Single-residue changes in a minibinder against a mycobacterial DUF4254 domain-containing protein

The site on this DUF4254 domain-containing protein from Mycobacteriaceae posed a mixed chemical problem. Its helices presented aliphatic side chains among acidic ones, and a glycine-rich loop offered mostly backbone, so a 69-residue minibinder had to cover nonpolar surface while accommodating polar groups. All structures and outcomes described here were computed, and none was measured.

Target sequence: MHADPSAGDGSQEIAATRAALLRRAYEGEIIGCAMYGEMLDGNAYPETTALRLLYDIERITADALAPLITRYGVPVSDDDAAREGRRLAATLAGRPWKEMWMDVIRLADDYLTDFRLLVDVLDGEEAAVGRQVVAHEEALIAFAHHEIDEAGDALAPLEDYRRRYAVNPPSLSVN

Starting binder sequence: NEEVIRSFREVVRGGDYTLEEIAAYYRAAKRMAKEHPGNPRIKRFYSDVQKVLARQVNRSFREYARRFR

Backbone model:
């Protein structure tokens, strides 16, 4: 009656899935940092306040993910991801700002599904990091819609994300 | 619980399902396994859902490298 226990359960599949989702999330943030950084450095768009804020929130989210990358031994390449981000910036350089955001929204919906699944395969405090990744993608989508529709305060969703998730320095009132 | 397991088998047999659909079954299976930790039918369902989910995530990743135009 005793079969090989590892042959019949899905725990190795879930561990691999968790690692793959963590890698996708983390390298996606590094791609974003490098992409927005390259756009800023190259003066690709006059919307520099937006680009700096987009860069900041990619960094914040990458920093939140980094401990999980280490804990689960997830194989990532910051250098390859950064190179891809710079390549994407070069690809986008000639496109009008609004048209770029129309394309980004299509990709963001696919990422949002994956990031919601990341929450499902994490537990406890780690799931809170997953929810932060989801909140980042939702803020990006909201910003992109405002840019496309030219309505409302487009930066507010990004500013709200940064305010909520920026790392605060330790309090000086404690030992 | 039997309705969820039967529904899953029908969806998988049909072959035309989304990552979102399988993620929903994963959440249900995880909850059912917590509620009934010794139930071998629920353990088997949870294991089956985990395997299908992993395959669907791998399919999604092949689309990740889609290029901007």
């Amino acid at each position: 009656m005793h079969a090989d226990p590892s042959a019949g359960d899905g725990s190795q599949e879930i561990a691999a899935t968790r690692a793959a989702l963590l890698r996708r999330a983390y390298e996606g943030e590094i791609i974003g940092c490098a992409m927005y950084g390259e756009m800023l450095d190259g003066n690709a768009y006059p919307e520099t306040t937006a680009l700096r804020l987009l860069y900041d929130i990619e960094r914040i989210t990458a920093d939140a993910l980094a401990p999980l990358i280490t804990r689960y031994g997830v194989p990532v390449s910051d250098d390859d991801a950064a190179r891809e981000g710079r390549r994407l910036a070069a690809t986008l350089a000639g496109r009008p700002w609004k048209e770029m955001w129309m394309d980004v929204i299509r990709l963001a919906d696919d990422y949002l599904t994956d990031f919601r699944l990341l929450v499902d395969v994490l537990d406890g405090e780690e799931a809170a990091v997953g929810r932060q990744v989801v909140a980042h993608e939702e803020a990006l989508i909201a910003f992109a819609h405002h840019e496309i529709d030219e309505a409302g305060d487009a930066l507010a969703p990004l500013e709200d994300y940064r305010r909520r998730y920026a790392v605060n320095p330790p309090s000086l009132s404690v030992n | 619980n039997e309705e969820v397991i039967r529904s899953f088998r029908e969806v998988v047999r049909g072959g035309d399902y989304t990552l979102e659909e399988i993620a929903a079954y994963y959440r249900a299976a995880k909850r059912m396994a917590k509620e009934h930790p010794g139930n071998p039918r629920i353990k088997r369902f949870y294991s089956d859902v985990q395997k299908v989910l992993a395959r669907q995530v791998n399919r999604s990743f092949r689309e990740y490298a889609r290029r901007f135009r």

The binder met the target through its second and third helices. Each step made one change to the parent sequence, meaning the best design up to that point.

The first step changed tyrosine 64 to arginine in the third helix, where the ring had rested against target Arg24. The change was predicted to favor binding, and the variant became the parent sequence. Arg64 contacted target Asp110 and formed a salt bridge with Asp114. Pairing with this acidic patch probably outweighed the cost of lying near the positive charge of Arg24.

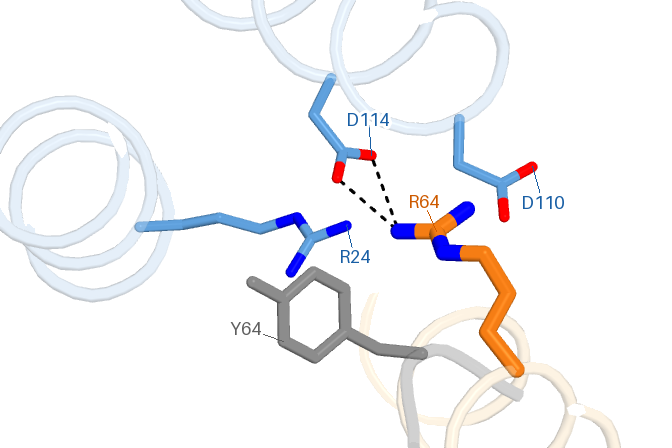
Tyrosine 64 to arginine near target Arg24, Asp110 and Asp114, with the old binder laid onto the new pose, the old side chain in gray, the new one in orange and target residues in blue. Dashes in these pictures mark polar contacts in a single prediction; only those that persist from model to model count as bonds in the text.

The next step changed tyrosine 26 to arginine in the second helix. The tyrosine had lain against target Ile14, Asp120 and Val121. The calculation pointed to a large loss of affinity. Arg26 still reached Ile14 and hydrogen-bonded to the Asp120 backbone, but no longer touched Val121. Binder Arg27 lost its packing with Asp120, and binder Lys30 its bond to that residue's backbone. A flexible, charged chain was probably a poor substitute for a ring over nonpolar surface, and a new salt bridge between binder Arg67 and target Asp110 did not compensate.

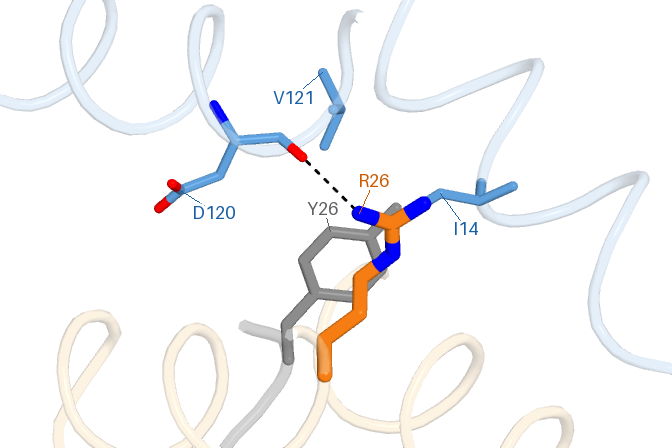
Tyrosine 26 to arginine, with target Ile14, Asp120 and Val121.

One helical turn along, lysine 30 was changed to histidine. The lysine had formed a hydrogen bond to the backbone of target Asp120 and a salt bridge with Asp123. Against the parent sequence, the variant lost on predicted binding. His30 only grazed Asp123, and binder Gln50 lost its hydrogen bond to the backbone of target Gly10. Shorter and largely uncharged at neutral pH, histidine apparently could not take over either role of the lysine.

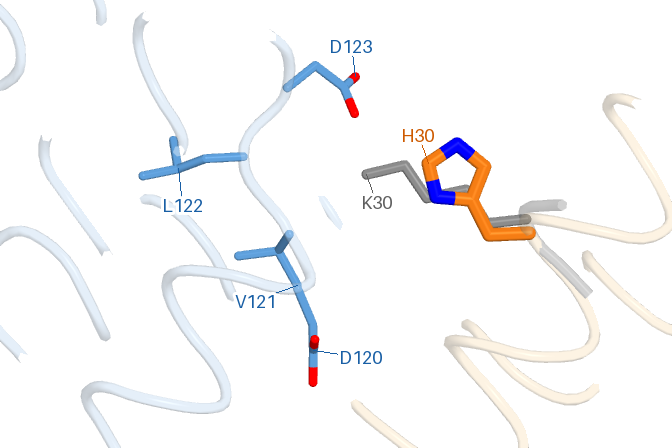
Lysine 30 to histidine, with target Asp120, Val121, Leu122 and Asp123.

Valine 57, which sat against target Thr17 from the third helix, was then changed to asparagine. This decreased the modelled affinity. Asn57 kept the Thr17 contact and also reached target Leu117, so lost contact was not the explanation. More likely, the amide was partly shielded from water without gaining a hydrogen bond to the target in return.

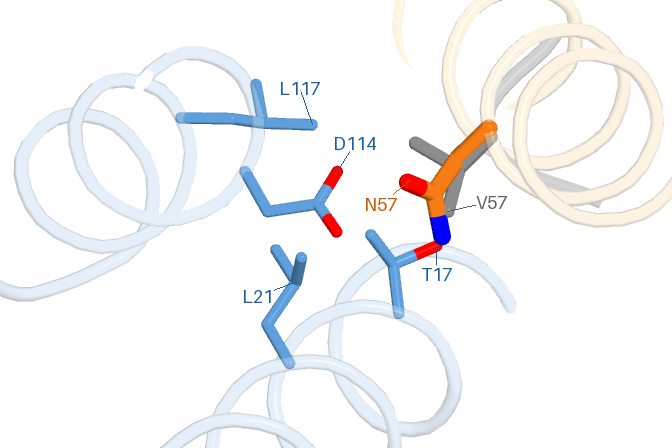
Valine 57 to asparagine, with target Thr17, Leu21, Asp114 and Leu117.

The following step changed alanine 54 to proline, at a third-helix position touching target Glu13. The change was predicted to disfavor binding. Pro54 still touched Glu13 and the Arg67 bridge appeared, but binder Ser47 lost its hydrogen bond to target Gly10 and binder Val57 left Thr17. Proline lacks the backbone NH that a helix needs, and losses on both sides of it suggested a distorted helix.

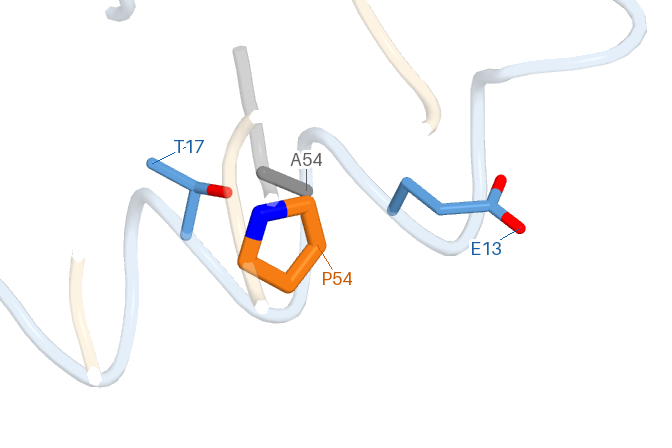
Alanine 54 to proline, with target Glu13 and Thr17.

Arginine 64 was next changed to valine. The arginine had contacted target Asp110 and paired with Asp114, while lying close to Arg24. The computed result indicated a loss of affinity. Val64 retained only the Asp110 contact, although binder Arg67 again bridged to that aspartate. Since both valine and tyrosine fared worse than arginine here, the Asp114 salt bridge seemed worth more than relief from the like charge.

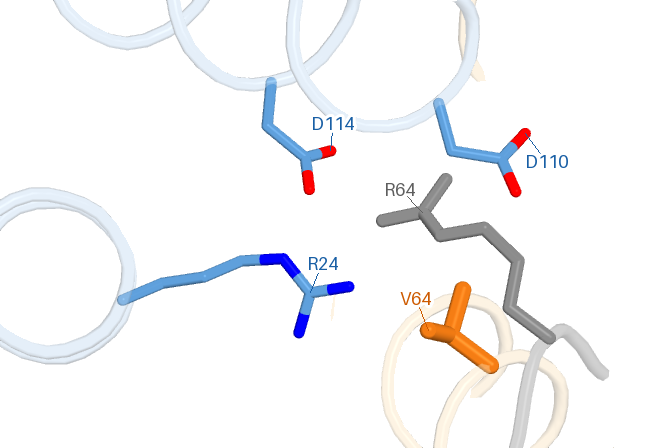
Arginine 64 to valine, with target Arg24, Asp110 and Asp114.

Another step changed lysine 51 to threonine in the third helix. In the parent sequence, the lysine lay along target Gly10 and Glu13 and hydrogen-bonded to the backbone of Ser6. The variant fell far behind on predicted binding. Thr51 kept only a faint contact with Glu13, and the bond from binder Gln50 to Gly10 disappeared, while the Arg67 bridge formed. Threonine probably lacked the reach and the charged tip needed to engage the target's glycine-rich loop.

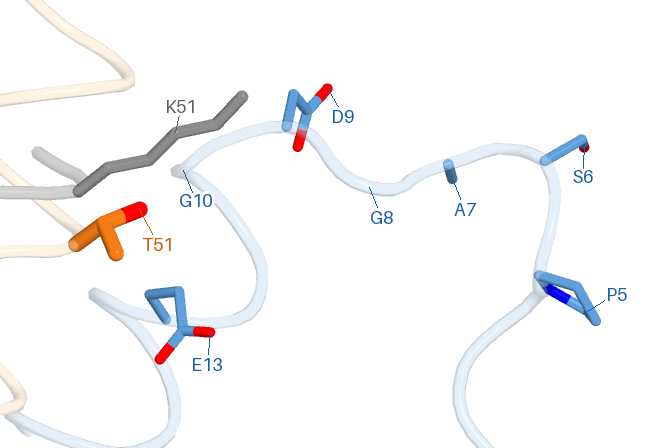
Lysine 51 to threonine, with target Pro5 through Gly10 and Glu13.

Serine 47 was then changed to alanine. From the same helix, it had touched target Asp9 and hydrogen-bonded to the Gly10 backbone. Modelled affinity was essentially unaltered, and the parent sequence was retained. Ala47 still touched Asp9, but the bonds to Gly10 from both this position and binder Gln50 were absent. Either these bonds contributed little, or the Arg67 bridge, present once more, offset their loss.

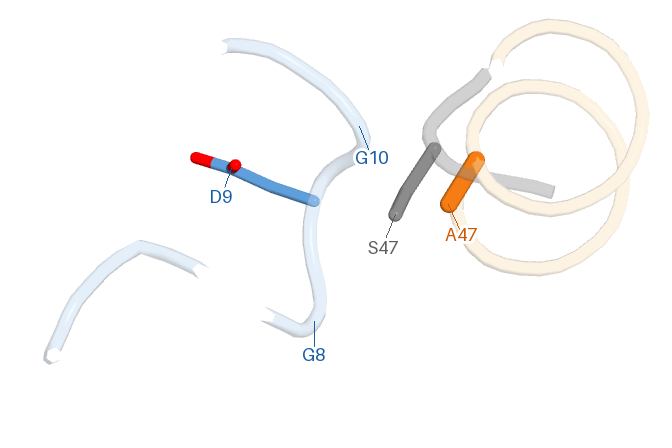
Serine 47 to alanine, with target Gly8, Asp9 and Gly10.

The next step changed leucine 53 to alanine, at a third-helix position that had been in contact with target Leu117. The change was predicted to disfavor binding strongly. Ala53 made only marginal contact with target Thr17, and the binder settled into a different placement. The methyl group presumably left empty a nonpolar space whose filling had helped to seat the helix.

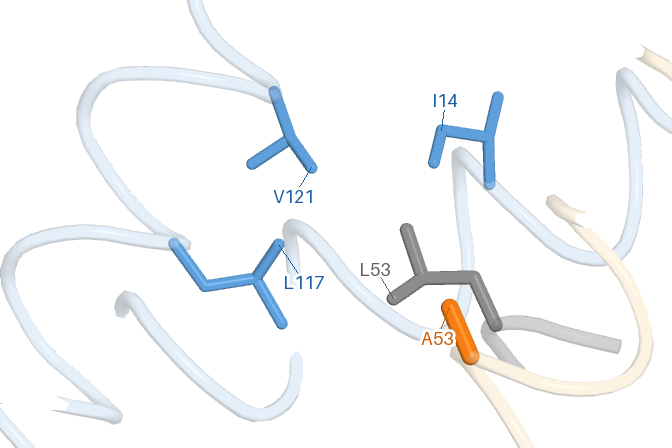
Leucine 53 to alanine, with target Ile14, Leu117 and Val121.

Glutamine 50 was changed to tyrosine in the following step. It had lain against target Gly10 and Ile14 while hydrogen-bonding to the Gly10 backbone. The calculation flagged a large loss of affinity. Tyr50 kept both packing contacts without the hydrogen bond, and the Arg67 bridge appeared. That bond had also vanished in the Ala47 variant at no net cost, so the contacts did not explain the size of the loss. The rigid ring may have fitted poorly beside the loop.

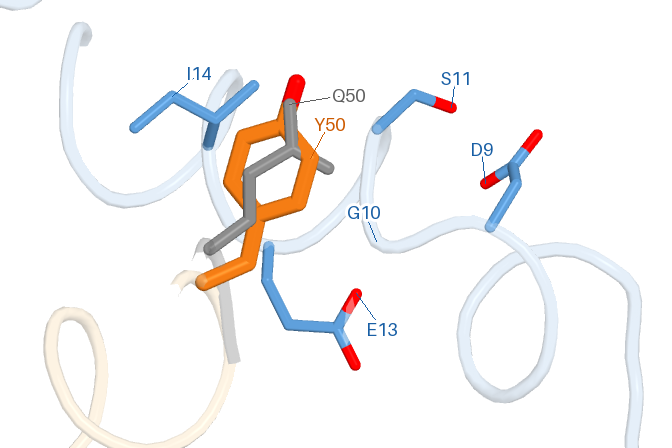
Glutamine 50 to tyrosine, with target Asp9, Gly10, Ser11, Glu13 and Ile14.

Lysine 51, with its bond to target Ser6 and its contacts with Gly10 and Glu13, was then changed to aspartate. Against the parent sequence, this variant lost heavily on predicted binding. Asp51 merely brushed Glu13. A negative charge was probably unwelcome near this acidic stretch, but neutral threonine had also caused a large loss, so removal of the long, positive side chain was the likelier common cause.

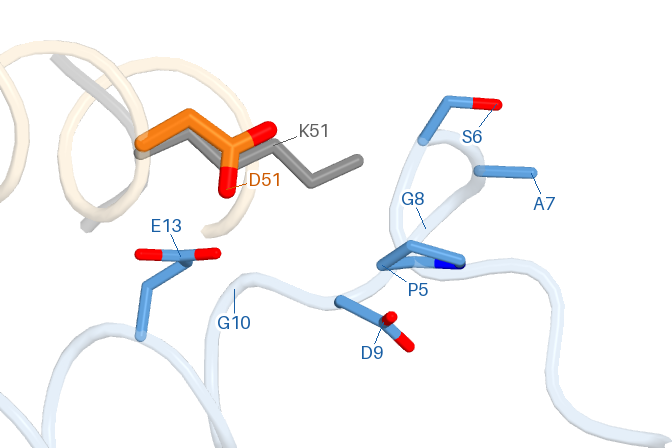
Lysine 51 to aspartate, with target Pro5 through Gly10 and Glu13.

A further step changed lysine 30 to glutamate, at the position that had bonded to the target's Asp120 backbone and paired with Asp123. The change lowered the modelled affinity. Glu30 made neither interaction and placed its negative charge near Asp123. Together with the histidine result, this suggested a need for a positive hydrogen-bond donor. The Arg67 bridge recurred, but having accompanied both losses and a tie, it was a poor guide to outcome.

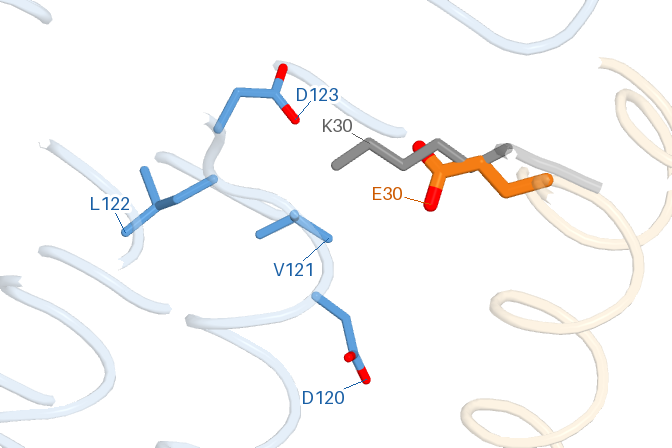
Lysine 30 to glutamate, with target Asp120, Val121, Leu122 and Asp123.

Leucine 53, still resting against target Leu117, was next changed to phenylalanine. The change was predicted to favor binding, and the variant, which retained Arg64, became the parent sequence. Phe53 kept Leu117 and extended to target Ile14 and Val121. Binder Lys51 meanwhile gained a hydrogen bond to the Gly8 backbone and left Glu13. The progression from alanine through leucine to phenylalanine suggested that fuller occupation of this hydrophobic patch was beneficial.

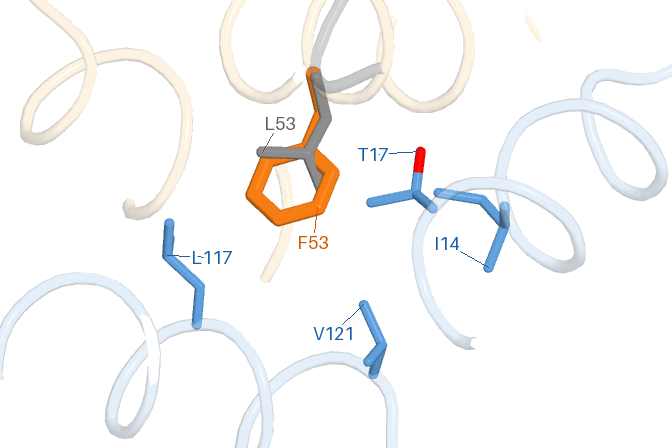
Leucine 53 to phenylalanine, with target Ile14, Thr17, Leu117 and Val121.

The following step changed tyrosine 46 to leucine, at a third-helix position that had made no persistent contact with the target. The computed result pointed to weaker binding. Leu46 did not engage the target either, yet binder Lys30 lost its salt bridge with Asp123 and binder Lys51 its bond to Gly8. The effect appeared indirect, perhaps because the tyrosine had helped to hold the binder's helices in position.

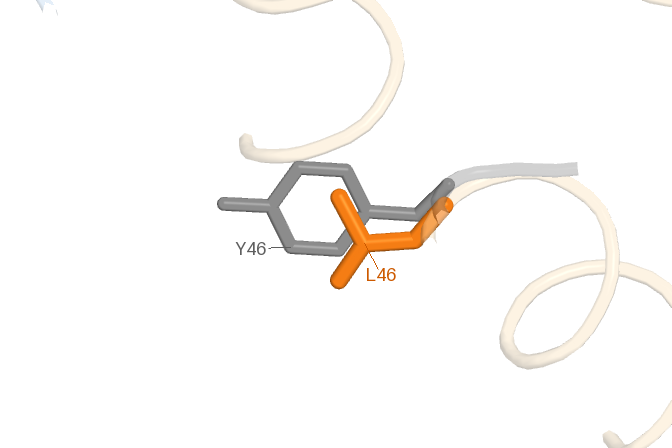
Tyrosine 46 to leucine, with no target residue close enough to be drawn.

Phenylalanine 68, which lay against target Leu107 at the end of the third helix, was then changed to isoleucine. The variant roughly tied on predicted binding, and the parent sequence was kept. Ile68 left Leu107 and only skimmed target Arg24, and the binder moved on the target. The Leu107 contact may have been dispensable, although the movement made that inference uncertain.

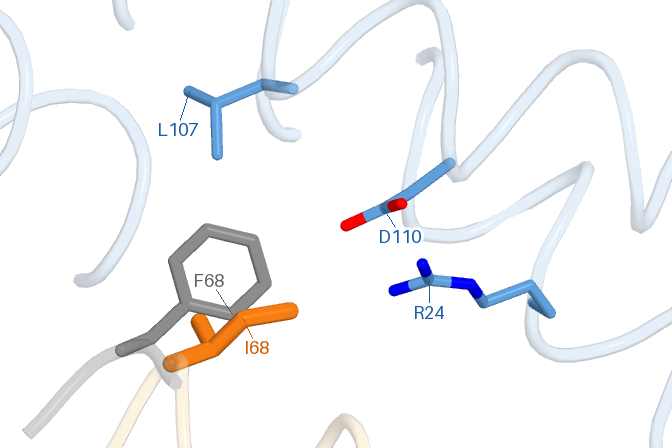
Phenylalanine 68 to isoleucine, with target Arg24, Leu107 and Asp110.

The best design overall carried two changes, tyrosine 64 to arginine and leucine 53 to phenylalanine. It was predicted to bind far better than the starting design, and its interface was modelled with confidence.

Final binder sequence: NEEVIRSFREVVRGGDYTLEEIAAYYRAAKRMAKEHPGNPRIKRFYSDVQKVFARQVNRSFRERARRFR

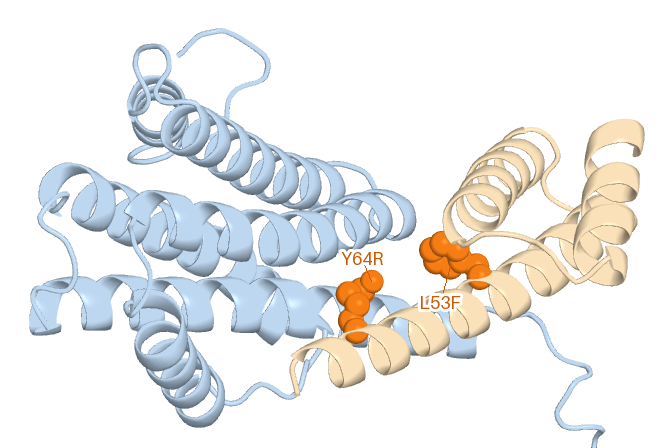
The final complex, with the target in pale blue, the binder in pale orange and the side chains that differ from the start as orange spheres.

The predictions favored a hydrophobic center with long, positive side chains around it. At the center, binder Tyr26 and Phe53 supplied aromatic rings for the patch formed by target Ile14, Leu117 and Val121, and Val57 supplied a nonpolar partner for Thr17 and Leu21. Around them, binder Lys30 paired with target Asp123, Arg64 paired with Asp114, and Lys51 reached the loop backbone. Glutamine was preferred to tyrosine at binder position 50, and Tyr46 was worth keeping despite lying outside the interface. Binder Leu19, Arg27 and Phe61 also made contacts but were not varied, while positions 47 and 68 each tolerated the one change tried. The predictions argued against charged, polar or undersized replacements in the center, shorter neutral or acidic residues at binder positions 30, 51 and 64, and proline within the third helix.